An antibody Fv on the glycine-rich loop of a phage tail protein

The target is a bacterial phage tail protein, possibly one domain of it, and the binder is an antibody Fv made of a VH and a VL domain. All structures and binding effects described here were computed with a prediction model; none was measured.

Target sequence: MEPFIGQIMMFGGNFAPRGWAFCDGSLLPISSNTALFSLIGTIYGGDGRTTFALPDLRGRVPMHAGSGPGLTPRPIGQRSGTETNTLNVNHLPPHTHGVSIPSKEEGNADVPADNYVAGAGLDSFGTTTDSNMKTFQTLNTGGGQSVNNMQPYLCVSYIIALQGIYPSRN
Starting design: VH: EVQLVESGGGLVQPGGSLKLSCAASGFTFSTSHMHWVRQASGKGLEWVGRIKNKRKNYATAYAASMRGRLTISRDDSKNTAFLQMNSLKSDDTAMYYCVIIQSAALWQWGQGTLVTVSS VL: DIVMTQSPLSLSVTPGEPASISCRSSQSLVDEYGSNALEWYLQKPGQSPQPLIYLASLLQSGVPDRFSGSGSGTDFTLKIIRVEAEDAGTYYCMQFIGDVDTFGQGTRLEIK

Predicted structure:
Amino acid sequence: MEPFIGQIMMFGGNFAPRGWAFCDGSLLPISSNTALFSLIGTIYGGDGRTTFALPDLRGRVPMHAGSGPGLTPRPIGQRSGTETNTLNVNHLPPHTHGVSIPSKEEGNADVPADNYVAGAGLDSFGTTTDSNMKTFQTLNTGGGQSVNNMQPYLCVSYIIALQGIYPSRN
Amino acid sequence: EVQLVESGGGLVQPGGSLKLSCAASGFTFSTSHMHWVRQASGKGLEWVGRIKNKRKNYATAYAASMRGRLTISRDDSKNTAFLQMNSLKSDDTAMYYCVIIQSAALWQWGQGTLVTVSS
Amino acid sequence: DIVMTQSPLSLSVTPGEPASISCRSSQSLVDEYGSNALEWYLQKPGQSPQPLIYLASLLQSGVPDRFSGSGSGTDFTLKIIRVEAEDAGTYYCMQFIGDVDTFGQGTRLEIK
């Protein structure tokens, strides 16, 4: 079956068959590819005067262009997304860290450095609360590293027809 | 249907400024490159400048005679291109056209908007 | 800037006869892909310009095949095999080899 010019398909070979090219974003001269240029123009790149670009599907998944109900409009030729995500505090749900402050029932040191809070043999601690001490911060945790955004995948070739039946509109 | 409609022309004094608009409809504007061309009455065509699409980082270029006095911009969400002209001179009086180039099948000129620079 | 020179600047042709318009550039218009960065436009009276020929020799969609373009490098020609009344208007060549495009002066075609 002869393809339509501009037809894209998956191909299991590691080469582009005669009359096809890889969807690798290559710039093609218009003068020798006038039929394909009339169909895809500058949708995928190129200057539109001497050259135009093929789709670049290397490392990308295709989707149907347009505006699906309740979805963001995605014009033809648009490319977006990232292979990783870098999270910040705005991406996290509210969370807390437990703090256990070690103490000594009865003190045996007179300097605070490298020592623990201790009782003084007086009513120095309350059984209820009515205030807070000065706020302090815990040490940081978390590496700030990015997380993977790629699903399990298997690469095949995507090819586009340079020659074939010119598709008519209507 | 594909349409390009220029607007914003009119009478302006020398040294003044004017911003032209080109409203596009009937095609995917965001993948097109946009050009501006002008024509003084009874004279030939003169290329003014262009702005490429987003994939080409909206790169602009301008004719030497206009460089420094023009800014071409676009708003793809409104399907509109703009030509801001400053420090206008009497020899800037012309009909200004916008031109799209997307493919051999989609290569079109608008109807033009007249700019007159006169005291 | 690259200067584009058209000749003749005016041409009067009997219907059914051929017409030929020359366009010469001050520099070669051959790009890195071997293409000639030249276009031809027609502006009919009272109308906006319309593209006719791109890359020196390729007919724009909807243009009758009585039009043809030829040439390479610095010398280009637009030909009309048999001129018809609707062909009246001004013909422009334009180069786009660099960042700045330039038009020729125009050739006015009148039909006798």

Residues are numbered sequentially along each chain. The starting design straddled the target loop from G41 to T50. VH covered most of that loop: the backbone of T31 (CDR-H1) hydrogen-bonded to target T42, and CDR-H3 lay near F37, S38 and R49. VL held the neighboring strand and helix, with Y33 against P29 and T51, and L55 against I30, S31 and T50. Two VL acids, E39 and D101, formed salt bridges with target R49.

The first candidate carried three VL mutations, Y33E, F96D and D101I. Y33 had packed on target P29 and T51, F96 on R49 and T50, and D101 had paired with R49. Once these were made, the interaction with the target was predicted to be severely undermined, and the starting design remained the incumbent. None of the new side chains could be placed with confidence. Losing the negative charge of D101 opposite R49 may have contributed.

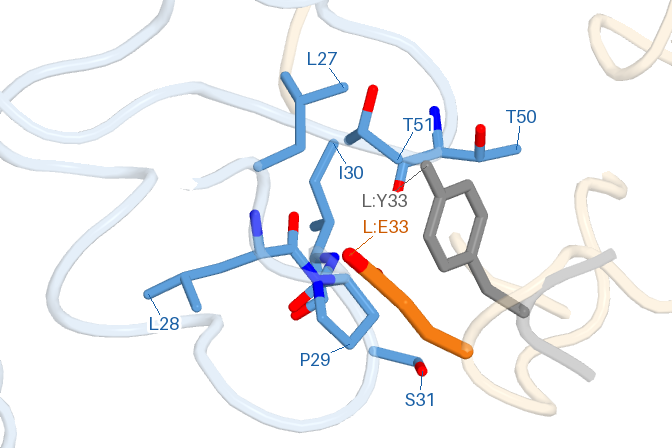
VL Y33E, gray before and orange after, laid onto the earlier design's pose beside target P29 and T51 in blue. In every panel, a dashed line is a polar contact in that particular model; a bond that most other predictions lack is treated as absent in the text.

The next candidate combined VH H33N, K52F and R55A. The side chain of H33 had hydrogen-bonded to the backbone of target G46, and K52 had made no lasting contact. R55 had reached the backbones of I43, Y44 and G77, but lay close to R79. This variant was predicted to gain affinity for the target and became the incumbent. N33 now bonded to the backbones of G46 and D47, F52 packed on D47, and A55 only grazed Y44 and G45. Elsewhere in VH, H35 bonded to R49, N53 to the backbone of T42, and K56 packed on G46. Relief of the repulsion between R55 and R79 is a plausible factor, though the three mutations were not separated.

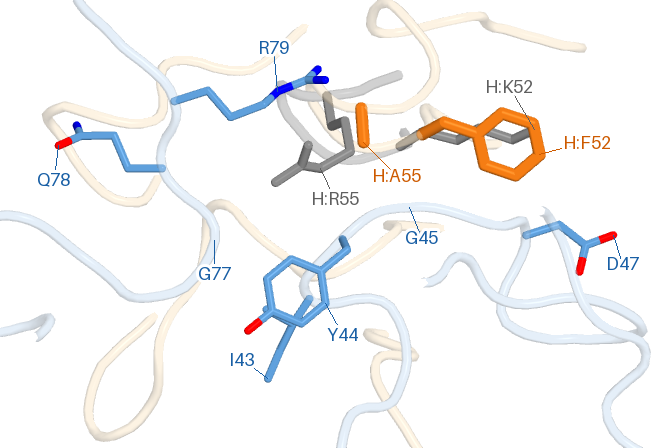
VH R55A and K52F near target Y44, D47 and R79.

Three larger side chains followed: VH N53R and S103L, with VL L55F. N53 had bonded to the backbone of target T42, S103 had lightly touched F37, S38 and G41, and L55 had packed on I30 and S31. The triple mutant was likely a far poorer binder than the incumbent, by prediction, and was set aside. No reliable placement emerged for the new residues; crowding is a reasonable suspicion.

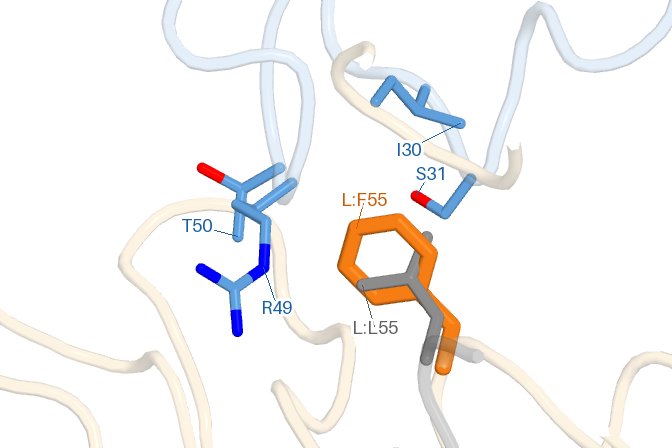
VL L55F laid onto the earlier design's pose near target I30, S31 and T50.

VH F52H was then joined by VL D31I and S35L. F52 had packed on target D47, D31 on T50, and S35 had hydrogen-bonded to S31. Once they were in place, the interaction was predicted to be badly undermined, so the incumbent stood. Again the new contacts could not be resolved. Leucine at 35 cannot replace the side-chain hydrogen bond to S31, which may be part of the cause.

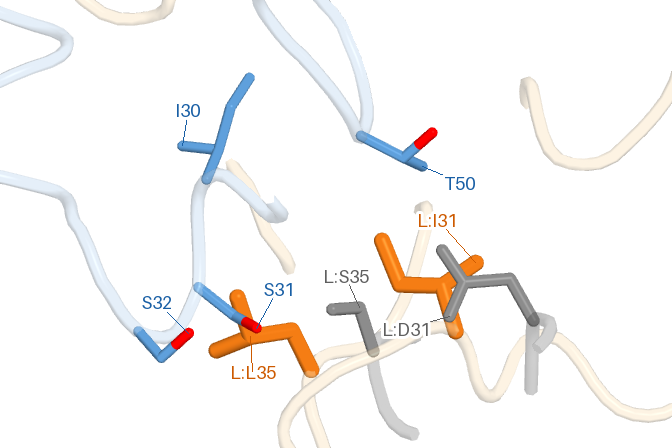
VL S35L and D31I laid onto the earlier design's pose near target S31 and T50.

Another candidate held VH S32A and Q102S with VL F96A and D101Y. S32 had barely met target T42, while Q102 had exchanged backbone hydrogen bonds with it. F96 had packed on R49 and T50, and D101 had paired with R49. The variant was predicted to lose affinity, and the incumbent was kept. A32 made no lasting contact, S102 packed on T42 without the hydrogen bonds, and A96 and Y101 both packed on R49. H35 and K56 in VH also lost their contacts. Tyrosine's lack of negative charge opposite R49 probably counted against it.

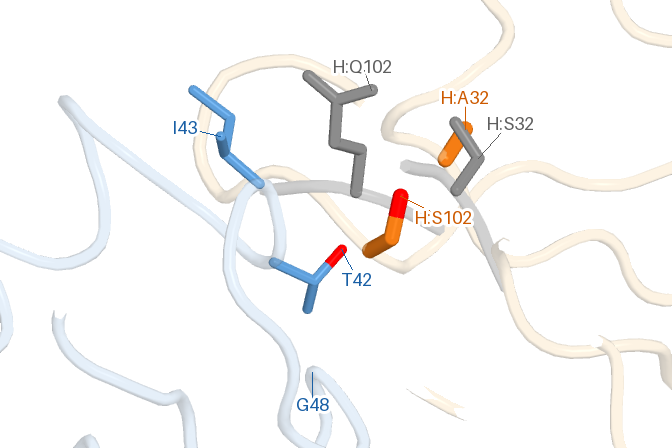
VH Q102S and S32A near target T42, I43 and G48.

VH I101L and A105S came next, with VL Y33R and F96N. I101 had packed on target R49, A105 had skimmed R169, Y33 had packed on P29 and T51, and F96 on R49 and T50. In the binder, this set likely made a far poorer partner than the incumbent, according to the prediction, and was dropped. The new residues had no dependable position. Exchanging an aromatic ring for a charged chain beside P29 may have been costly.

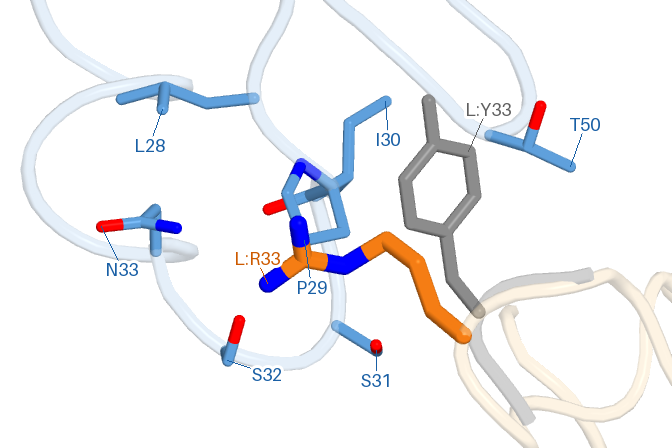
VL Y33R laid onto the earlier design's pose near target P29, I30 and T50.

VH K56N was tried alone. K56, in CDR-H2, had packed on target G46. Once the change was made, the interaction was predicted to be strengthened, and K56N was carried forward. N56 packed on G45 and G46, and its side chain hydrogen-bonded to the backbone of G46. A55 now packed on Y44, although H35 lost its bond to R49. Here the gain belongs to one mutation, and the compact, polar amide's new hydrogen bond is its likeliest source.

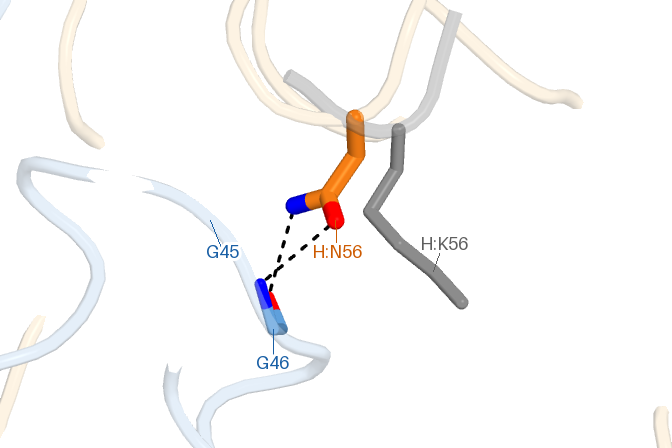
VH K56N at target G45 and G46.

Four mutations were then combined: VH K54S, Q102S and A104P, and VL S35D. K54 had brushed target R79, Q102 had shared backbone hydrogen bonds with T42, A104 had lightly touched F37, and S35 had bonded to S31. This variant was predicted to gain affinity and became the incumbent. S54 still only brushed R79, S102 kept the backbone bonds, and D35 kept the bond to S31. P104 packed on F37 and S38, and its larger nonpolar surface may have helped.

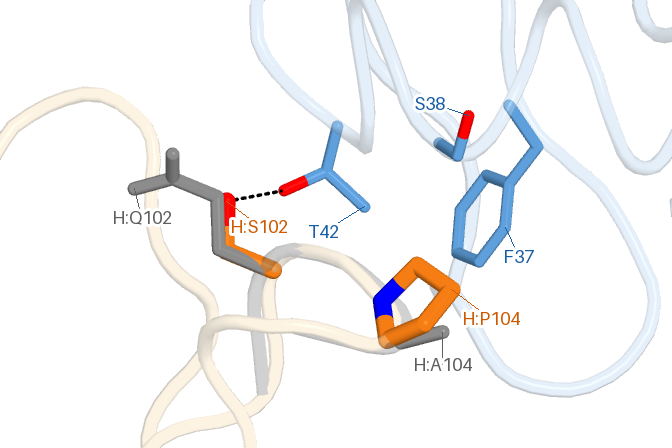
VH Q102S and A104P near target F37, S38 and T42.

VH S102A was next tested with VL Y33T, D35Y and L55I. S102 had bonded through its backbone to target T42, Y33 had packed on P29 and T51, D35 had bonded to S31, and L55 had packed on I30, S31 and T50. The combination was likely a poorer binder than the incumbent, by prediction, and was not adopted. A102 kept its backbone bonds, but T33 lost lasting contact. Y35 packed on P29 and S31 without the hydrogen bond, and I55 no longer packed on T50. Threonine at 33 is probably too small to replace tyrosine's contacts.

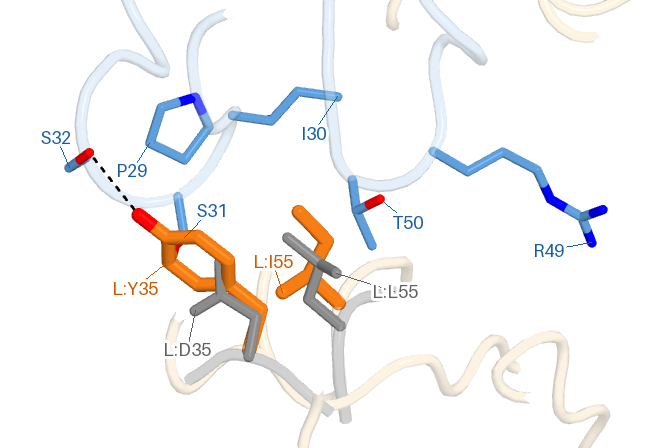
VL L55I and D35Y near target P29, I30, S31 and T50.

VH N57D and S102V were paired with VL F96A. N57 had grazed target R79, S102 had bonded through its backbone to T42, and F96 had packed on R49 and T50. Once all three were present, the interaction was predicted to be strengthened, and they were carried forward. D57 formed a salt bridge with R79, V102 kept the backbone bonds, and A96 barely reached R49, while VH W107 now packed on R49. The opposite charges of D57 and R79 offer the simplest explanation.

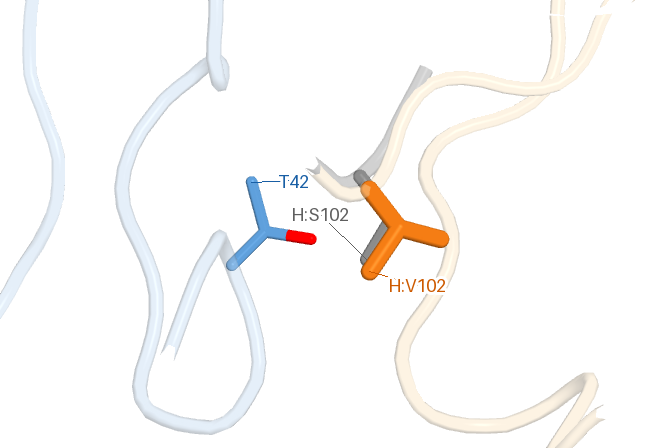
VH S102V at target T42.

The next set was VH V102S with VL G98Q and D101Y. V102 had shared backbone hydrogen bonds with target T42, G98 had made no lasting contact, and D101 had paired with R49. The variant was predicted to lose affinity, leaving the incumbent in place. S102 preserved the backbone bonds, Q98 found no partner, and Y101 packed on R49. T31 in VH gained packing on I76. The lost salt bridge is the likeliest weakness.

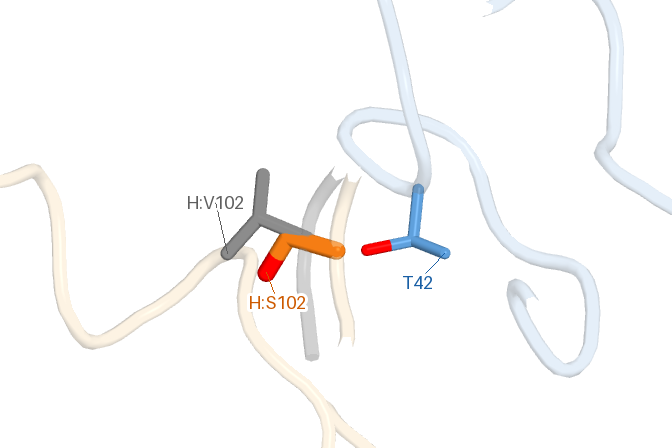
VH V102S at target T42.

VH S30R, S103T and P104R were then made with VL Y33L. S30 had barely met target P75, S103 had lightly touched F37, S38 and G41, P104 had packed on F37, and Y33 on P29 and T51. This was likely a much poorer binder than the incumbent, by prediction, and was rejected. R30 did gain packing on P75 and a side-chain bond to the backbone of I76, and VL D31 bonded to T50. T103 changed little, R104 barely touched F37, and L33 packed on L28 and P29 but not T51. A charged chain suits F37 poorly, but the contacts do not fully explain so large a drop.

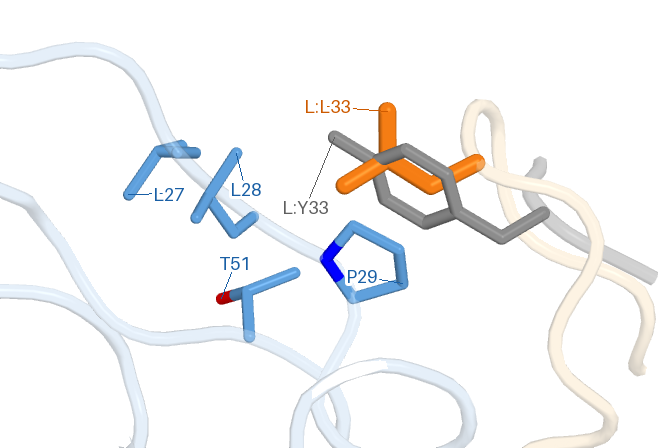
VL Y33L near target L28, P29 and T51.

VH N56T and S103N accompanied VL D35S. N56 had packed on target G45 and G46 and bonded to the backbone of G46, S103 had lightly touched F37, S38 and G41, and D35 had bonded to S31. With these changes, the interaction was predicted to be preserved about as in the incumbent, which was retained. T56 lost the hydrogen bond and most of its packing, N103 packed on S38, and S35 kept the bond to S31. The contact gained at 103 may have offset the loss at 56.

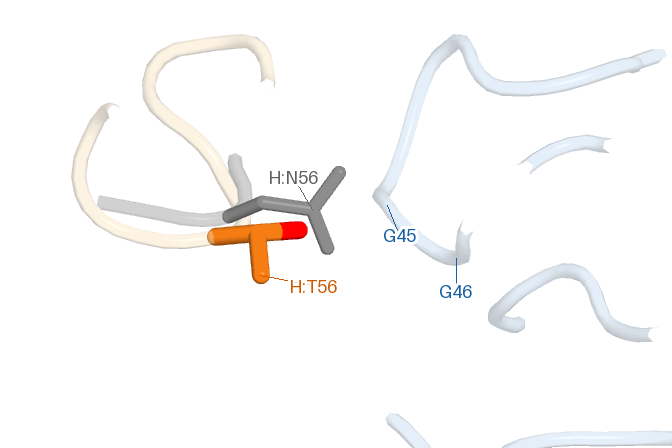
VH N56T at target G45 and G46.

VH I101Y was combined with VL E39Y and Y54G. I101 had packed on target G48 and R49, E39 had paired with R49, and the framework residue Y54 had skimmed I30 and R49. The variant was predicted to lose a great deal of affinity, and the incumbent stood. Y101 packed on R49 alone, Y39 bonded to the backbone of R49, and G54 made no contact. VH S103 gained packing on F37, but V102 lost its backbone bonds to T42, W107 its packing on R49, and L55 its packing on I30. Loss of E39's charge opposite R49 probably mattered.

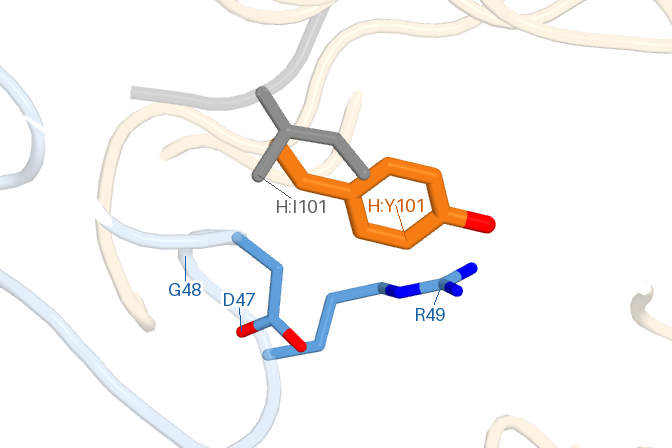
VH I101Y near target D47, G48 and R49.

The best design overall was therefore the one that took up N57D, S102V and F96A, and it was predicted to bind far better than the starting design.

Final design: VH: EVQLVESGGGLVQPGGSLKLSCAASGFTFSTSNMHWVRQASGKGLEWVGRIFNSANDYATAYAASMRGRLTISRDDSKNTAFLQMNSLKSDDTAMYYCVIIVSPALWQWGQGTLVTVSS VL: DIVMTQSPLSLSVTPGEPASISCRSSQSLVDEYGDNALEWYLQKPGQSPQPLIYLASLLQSGVPDRFSGSGSGTDFTLKIIRVEAEDAGTYYCMQAIGDVDTFGQGTRLEIK

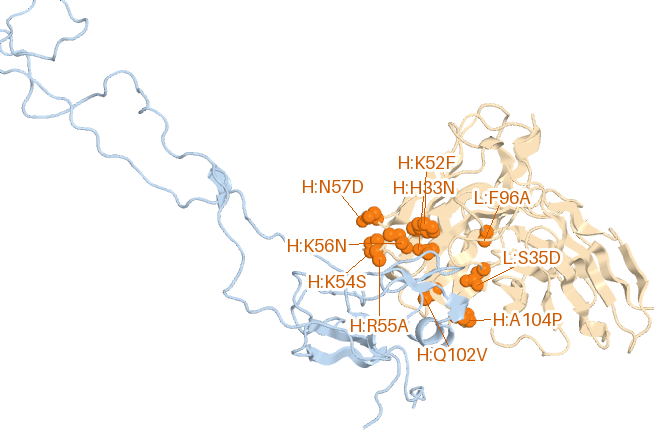
The whole final complex, with the target pale blue, the binder pale orange and the side chains changed from the start as orange spheres.

The predictions favor a binder that answers this target's arginines with acids. VL E39 and D101 face R49, and every candidate that replaced either one fared worse, though always alongside other mutations. VH D57 faces R79, where long basic side chains nearby, such as R55, are best avoided. Against the glycine-rich loop, CDR-H2 wants compact polar residues: N56 over lysine is the one preference isolated here, although threonine was tolerated in company. N53 and N33 also hydrogen-bond to that loop's backbone, and F52 packs on D47. At VH 102 the backbone makes the contact with T42, so several side chains are acceptable. VH I101 and P104 supply nonpolar contact to R49 and F37 respectively. On VL, Y33 appears to need its aromatic ring, since glutamate, arginine, threonine and leucine all appeared in weaker candidates. L55 is best left as leucine, and position 35 favors a small hydrogen-bonding residue, serine or aspartate. F96 seems dispensable, as alanine there was part of the best design.